Q: The target is a YqcC-like domain-containing protein from Shewanella: MRTVNAREKLLALETELAKQGLLSTVAPTEQALASTTPFACDVMPFEQWLQFIFLPKMHYLIDNQMPLPTAISIAPMAEHVWAANIEYKRVIQLLTELDALLSHAP

The starting design is a 90-residue minibinder: SREEARQARLTRYALYAALWWLQVQMNLDEIESEAELQAILATLDELEALAKKVEGELRRKLEDVVRALRRNVRRRIRRVRERRRRRGES

Structure prediction before any mutation:
């Protein structure tokens, strides 16, 4: 049940990202994808991190019945990056709901 | 102002650190190398110090995430060590 709800939120997030034109057909550079430190995170836009790192890994965990992350806080980054973009309010709301779903899940 | 710009950069950096912490959490059960897990702990210490320079409720959320992740990484290290001992590896 919780993983079904998480999947539904991930799919809704993907749909809204596509609607708002935030999905890219061009993958991040190999340098950006290989970065393992926060100092190099400036080379990957937040929406690309969602598209190419977060979403695929979350689906993988669900598909393989592996533990989902807990105590997550993604929405603050969305609020920071898109503070001036009221058109992305739905994206931010979905991320807020996802944070709450995963952070309160037993 | 110069102080406002500094706080914005610290906030941005701390937010990126939280994403990195999430990436580690998502992959933790697949990490078999104790050396890699120890490197993650060292990175967590550095990032926690930077996150503490952030103000307000965001700092509190980040500290909670770091605390949970550190506990999980330490537990993973113990499991990797225990499995290595049972298999006769050093």
């Amino acid at each position: 049940m919780r993983t079904v709800n998480a999947r539904e939120k991930l799919l809704a997030l993907e749909t809204e990202l596509a609607k708002q034109g935030l999905l890219s057909t061009v993958a991040p550079t190999e340098q950006a994808l290989a970065s393992t430190t926060p100092f190099a995170c400036d080379v990957m836009p937040f929406e690309q991190w969602l598209q190419f790192i977060f979403l695929p890994k979350m689906h993988y965990l669900i598909d393989n019945q592996m533990p989902l992350p807990t105590a997550i806080s993604i929405a603050p980054m969305a609020e920071h990056v898109w503070a001036a973009n009221i058109e992305y309010k739905r994206v931010i709301q979905l991320l807020t709901e996802l944070d709450a779903l995963l952070s309160h899940a037993p | 102002s110069r102080e406002e710009a500094r706080q914005a950069r610290l906030t941005r950096y701390a937010l990126y650190a939280a994403l990195w912490w999430l990436q580690v959490q998502m992959n933790l059960d697949e990490i078999e190398s104790e050396a890699e897990l120890q490197a993650i702990l060292a990175t967590l210490d550095e990032l926690e110090a930077l996150a503490k320079k952030v103000e307000g409720e965001l700092r509190r959320k980040l500290e909670d995430v770091v605390r949970a992740l550190r506990r999980n990484v330490r537990r993973r290290i113990r499991r990797v060590r225990e499995r290595r001992r049972r298999r006769g590896e050093s």

How does it sit on the target?

A: All structures and outcomes here are computed predictions, not measurements. The binder's first helix supplies most of the interface. Its L15, L19, L22 and M26 lie along a largely nonpolar target surface that includes W49, F54, I74 and M77. Binder Y16 and W20 meet the target loop from T36 to D42, while binder Q23, Q25, N27 and E30 make polar contacts.

Q: Should the L15Y/L19Q variant bind worse than the starting design, our running best?

A: Yes, it is predicted to bind far worse. Binder L15 rests against target P76, M77 and H80, and binder L19 against target F46, W49, I74 and M77. The variant cannot be placed reliably. A bulky tyrosine or a polar glutamine could disturb this greasy patch, but their effects are not separated.

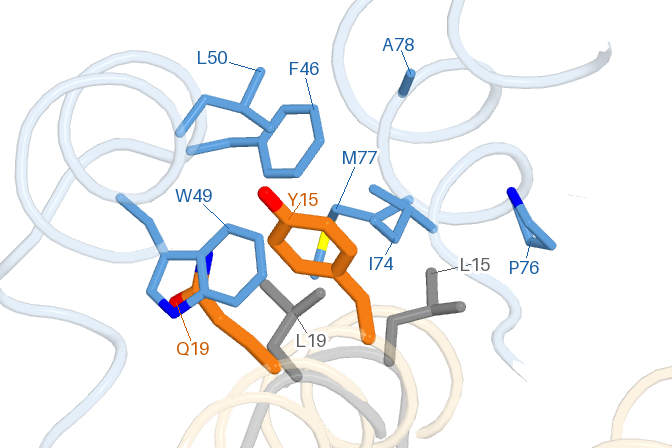
L15Y/L19Q is overlaid on the earlier pose, with old side chains gray, new ones orange, and target residues including F46, W49, P76 and M77 blue. Only one of the repeated predictions is pictured each time, with dashes for its possible hydrogen bonds; only those that persist from model to model count as bonds in the text.

Q: Does Y16F/W20L make this a weaker binder?

A: Yes, weaker in the prediction. Binder Y16 touches target C41, D42 and M77, while binder W20 lies against target T36 and P38 and hydrogen-bonds to the T36 backbone. The new arrangement is uncertain. Phenylalanine lacks the hydroxyl and leucine lacks the hydrogen-bonding ring, and either loss could matter.

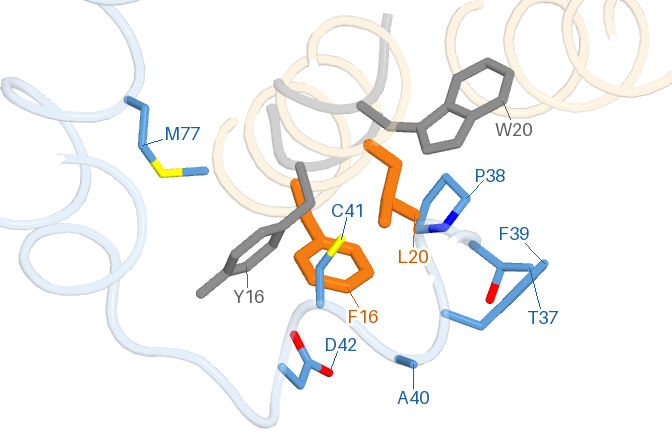
Y16F/W20L is overlaid on the earlier pose beside target P38, C41, D42 and M77.

Q: Where does L15F/E30K fall: stronger, weaker or no change?

A: Much weaker, as modelled, with no dependable pose. Binder E30 forms a salt bridge with target K57, which a lysine would probably repel. Phenylalanine may also crowd the place binder L15 occupies beside target P76, M77 and H80.

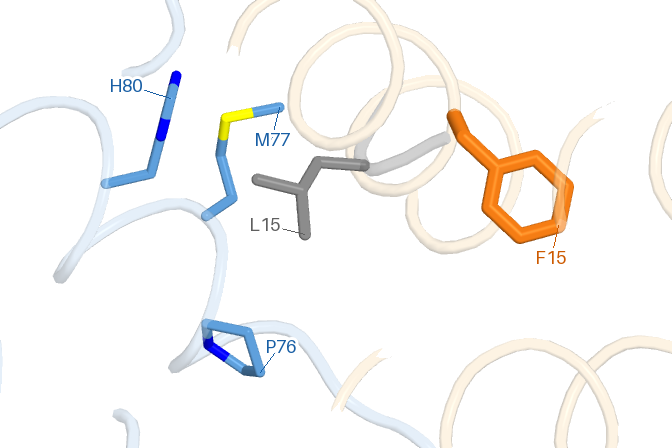
L15F is overlaid on the earlier pose near target P76, M77 and H80.

Q: Should Q25I/E30N bind worse than the running best?

A: Yes, far worse by prediction. Binder Q25 leans on target P69 and hydrogen-bonds to target T70, including its backbone. The variant's contacts are unresolved, but isoleucine's side chain cannot make those bonds, and neutral asparagine cannot keep the salt bridge to target K57.

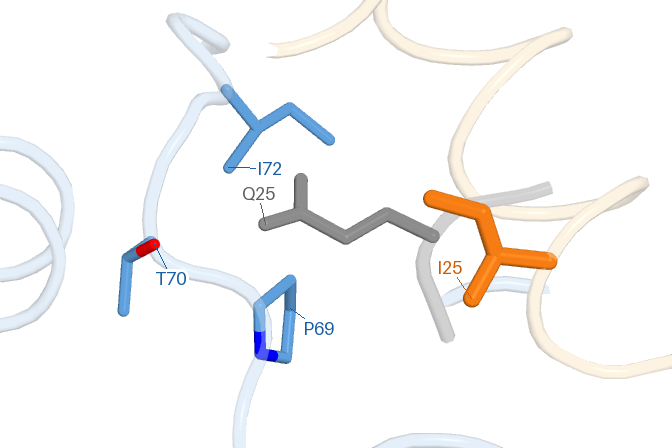
Q25I is shown with target P69, T70 and I72.

Q: Does L47I weaken binding?

A: Yes, predicted binding is weaker. L47, on the binder's second helix, rests on target P38, and the variant has no trustworthy placement. Isoleucine is just as greasy but branches nearer the backbone, so shape or helix stability may be the issue.

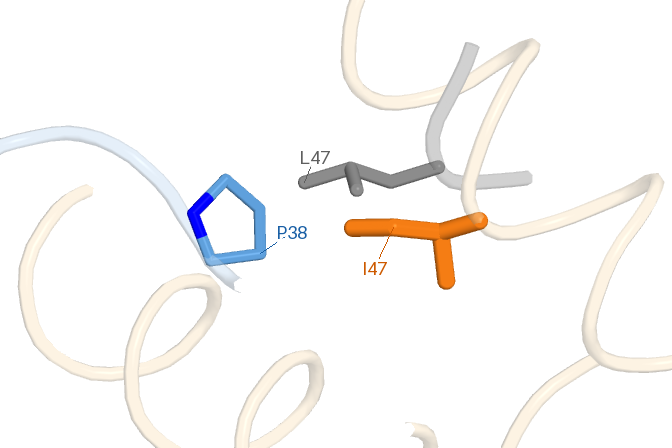
L47I is shown beside target P38.

Q: Is M26V stronger, weaker or unchanged?

A: Weaker, as computed. Binder M26 reaches among target F54, K57, M58, L61 and P69. Where the variant sits is unclear, but short, branched valine probably cannot fill the space that flexible methionine does.

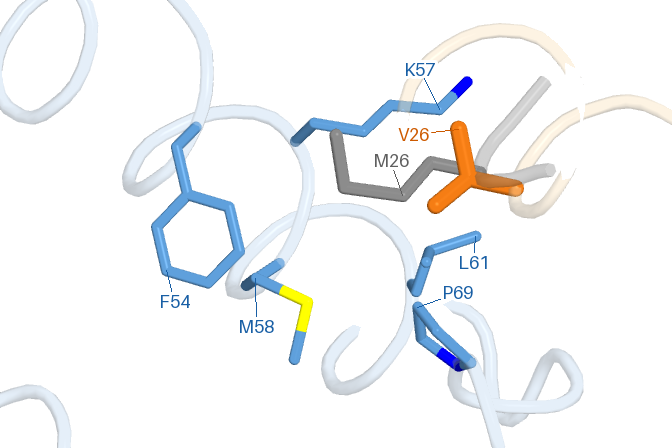
M26V is shown among target F54, K57, M58, L61 and P69.

Q: Would Q25I/D29N bind worse than the running best?

A: Yes, it is expected to bind far worse, and its pose is uncertain. Binder D29 only grazes target M66 and P67, whereas binder Q25 hydrogen-bonds to target T70. Both rounds containing Q25I fare badly, which casts suspicion on it, though neither tests it alone.

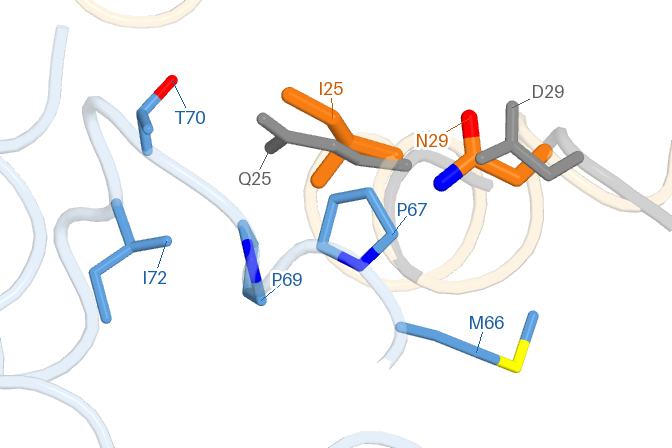
Q25I/D29N is shown with target M66, P67, P69 and T70.

Q: Does L19F make a weaker binder?

A: Yes, a much weaker one in the prediction. Binder L19 nestles among target F46, W49, I74 and M77, and no reliable pose emerges with phenylalanine. Both side chains are nonpolar, so the ring is plausibly too large or rigid for the site.

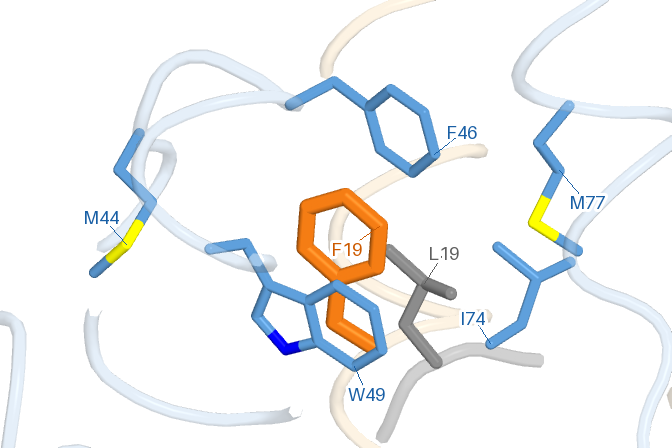
L19F is shown among target F46, W49, I74 and M77.

Q: How would you sort D29Q: stronger, weaker or no change?

A: Stronger, as predicted, so it becomes the running best. Binder D29 scarcely reaches target M66 and P67, but glutamine settles against P67. A longer, uncharged side chain probably suits this nonpolar stretch of loop better.

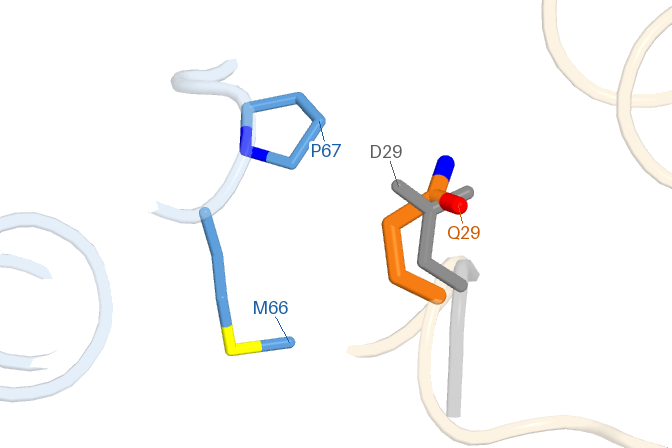
D29Q is shown beside target M66 and P67.

Q: With D29Q carried forward, should Q25D bind worse than the running best?

A: No, it is predicted to bind far better, and it is kept. In the running best, binder Q25 touches target P69 and hydrogen-bonds to the target's T70 backbone. Aspartate preserves these contacts and adds packing and a backbone hydrogen bond with target A71. A68 and L69, on the binder's third helix, now meet A71 too. A short carboxylate accepts hydrogen bonds well from backbone amides, and may draw this loop closer.

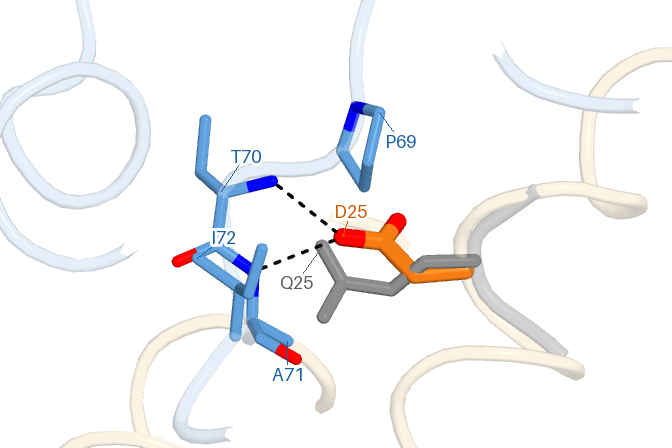
Q25D is shown with target P69, T70, A71 and I72.

Q: Does Q23E weaken the Q25D/D29Q design?

A: Not weaker, just about equivalent as modelled, so it is not adopted. Like binder Q23, glutamate hydrogen-bonds to target W49 and lies against target W49 and I53. Their similar shape and shared ability to accept a hydrogen bond seem to matter more than charge.

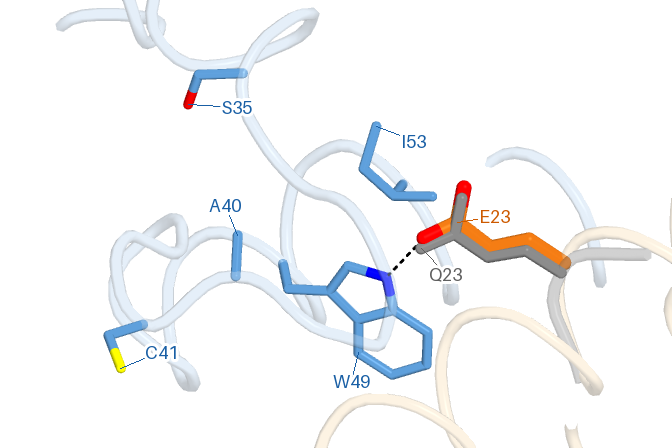
Q23E is shown with target residues including W49 and I53.

Q: Is L22F/V65A stronger, weaker or unchanged?

A: Far weaker, by prediction. Phenylalanine keeps binder L22's target neighbours, W49, F54, P69, I72 and I74. On the third helix, binder V65 covers target A71, I72 and S73, while alanine merely brushes A71. Binder L19 also loses contact with target C41. Crowding at 22, lost support at 65, or both could be responsible.

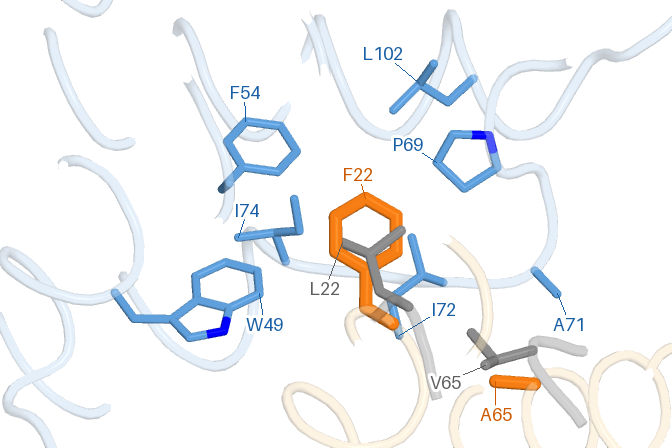
L22F/V65A is shown with target W49, F54, A71, I72 and I74.

Q: Should Y13I bind worse than the running best?

A: No, predicted binding is about the same, and the running best stands. Binder Y13, on the first helix, touches target F39, whereas isoleucine makes no consistent target contact. Binder V65 also slips away from target I72. Neither contact appears essential.

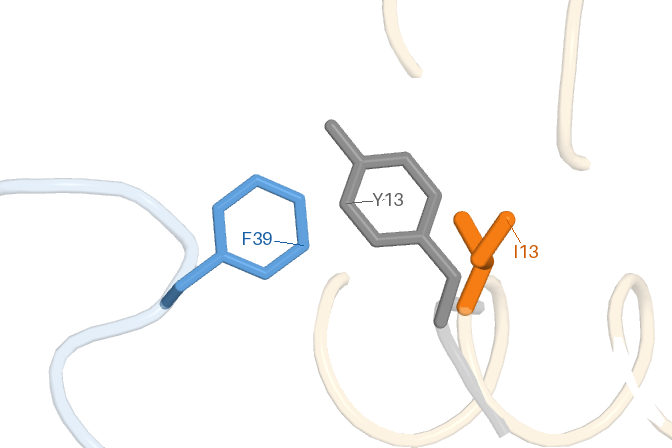
Y13I is shown beside target F39.

Q: Does Y13M/A68K make the binder weaker?

A: No, it is computed to be roughly equivalent and is not kept. Methionine gives up binder Y13's contact with target F39, and binder L19 leaves target C41. Lysine retains binder A68's contact with target A71, reaches target T70 and hydrogen-bonds to the target's S103 backbone. The gains and losses may cancel, or all be minor.

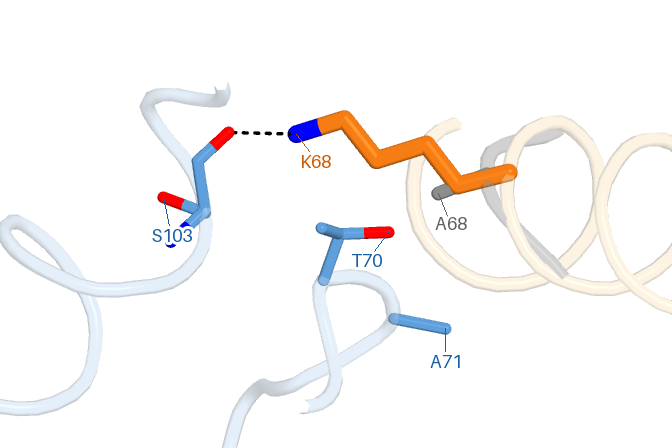
A68K is shown with target T70, A71 and S103.

Q: Where does L22H belong: stronger, weaker or no change?

A: Much weaker, as predicted. Histidine hydrogen-bonds to the backbone of target A71 and S73 and rests on I72 and S73, but abandons leucine's contacts with target W49, F54, P69 and I74. Among other shifts, binder D25 loses target P69 and T70, while binder Y16 gains a backbone bond to target M44. The new polar bonds apparently cannot repay the lost packing.

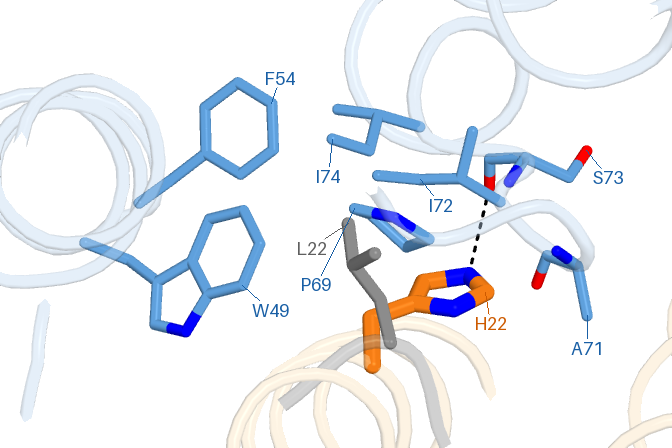
L22H is shown among target W49, F54, A71, I72 and S73.

Q: Would W20Y/L22A bind worse than the running best?

A: No, about the same in the prediction, so the running best stays. Tyrosine preserves binder W20's bond to the target's T36 backbone and lies along target T36, T37 and P38. Alanine keeps only target I72 from binder L22's neighbours, and binder L19 loses target C41. The contacts do not explain why this costs so little. Position 22 may tolerate shrinking, or tyrosine may compensate.

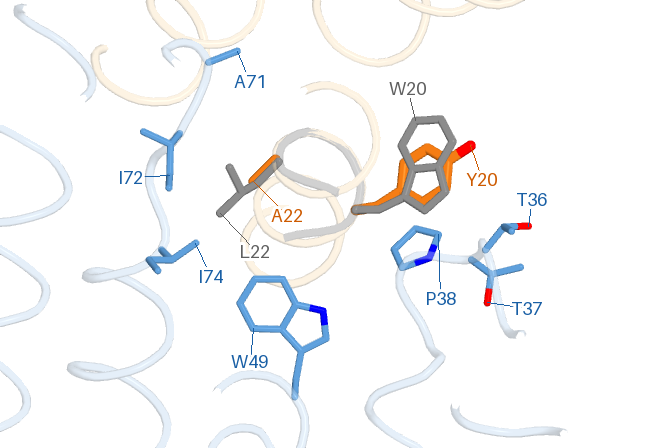
W20Y/L22A is shown with target T36, T37, P38, W49 and I72.

Q: Does L19S/N27D weaken binding?

A: Yes, it is expected to be far weaker. Binder L19 contacts target C41, F46, W49, I74 and M77, while serine only skims W49 and M77. Aspartate turns binder N27's hydrogen bond with target K57 into a salt bridge. Emptying the nonpolar site is the likelier cause, though this round does not isolate it.

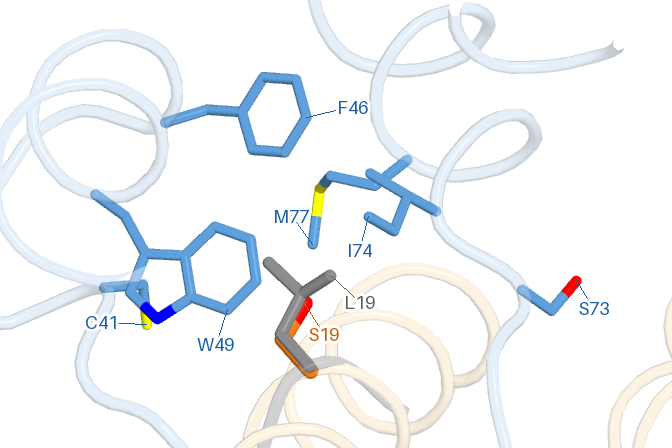
L19S is shown among target C41, F46, W49, I74 and M77.

Q: Is Y13M/W21I stronger, weaker or unchanged?

A: Stronger, as modelled, and both edits are carried forward. Methionine this time keeps binder Y13's contact with target F39, and isoleucine, like binder W21, hardly meets target A71. Binder L50 gains contact with target F39, while binder L19, Q23 and L69 lose packing against target C41, W49 and A71, respectively. The helices may settle differently, but the contacts do not clearly explain the gain, and neither edit can be credited alone.

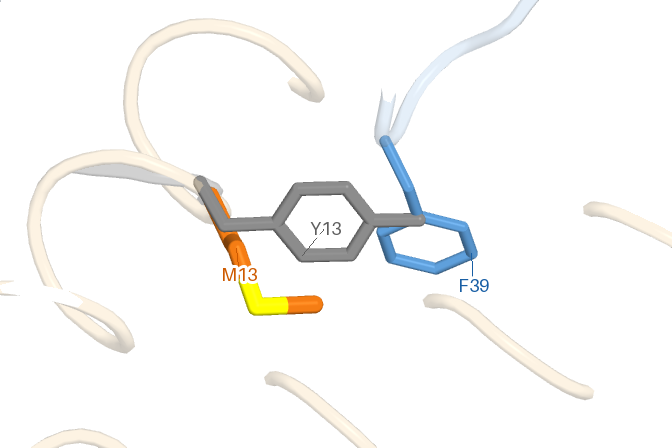
Y13M is shown beside target F39.

Q: Which design ranks best overall?

A: The Y13M/W21I/Q25D/D29Q variant, which has a confidently modelled interface and is predicted to bind far better than the start: SREEARQARLTRMALYAALWILQVDMNLQEIESEAELQAILATLDELEALAKKVEGELRRKLEDVVRALRRNVRRRIRRVRERRRRRGES

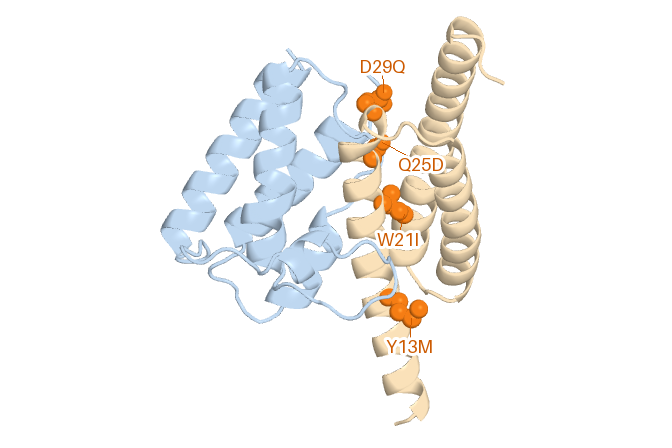
The whole complex is shown with the target pale blue, the binder pale orange, and the Y13M/W21I/Q25D/D29Q side chains as orange spheres.

Q: What does this target want from a binder?

A: The predictions favor a helix with well-fitted nonpolar side chains against target F46, W49, F54, I74 and M77. That means leucine at binder 19, methionine at 26 and, on evidence from paired edits, leucine at 15. Leucine also suits binder 22, although alanine is tolerated alongside W20Y. On the binder's other helices, L47 and probably V65 are worth keeping.

Around that core, they favor aspartate at binder 25 for the backbone of target T70 and A71, and glutamine at binder 29 against target P67. Binder 20 accommodates a hydrogen-bonding aromatic near target T36, and binder 23 takes glutamine or glutamate against target W49. Binder E30 is best left facing target K57, and binder M13 and I21 are favored as a pair.

The predictions argue against phenylalanine at binder 19, histidine at 22, valine at 26 and isoleucine at 47. Less certainly, since these come only in pairs, they also disfavor aromatics at 15, polar side chains at 19, isoleucine at 25 and loss of the negative charge at 30.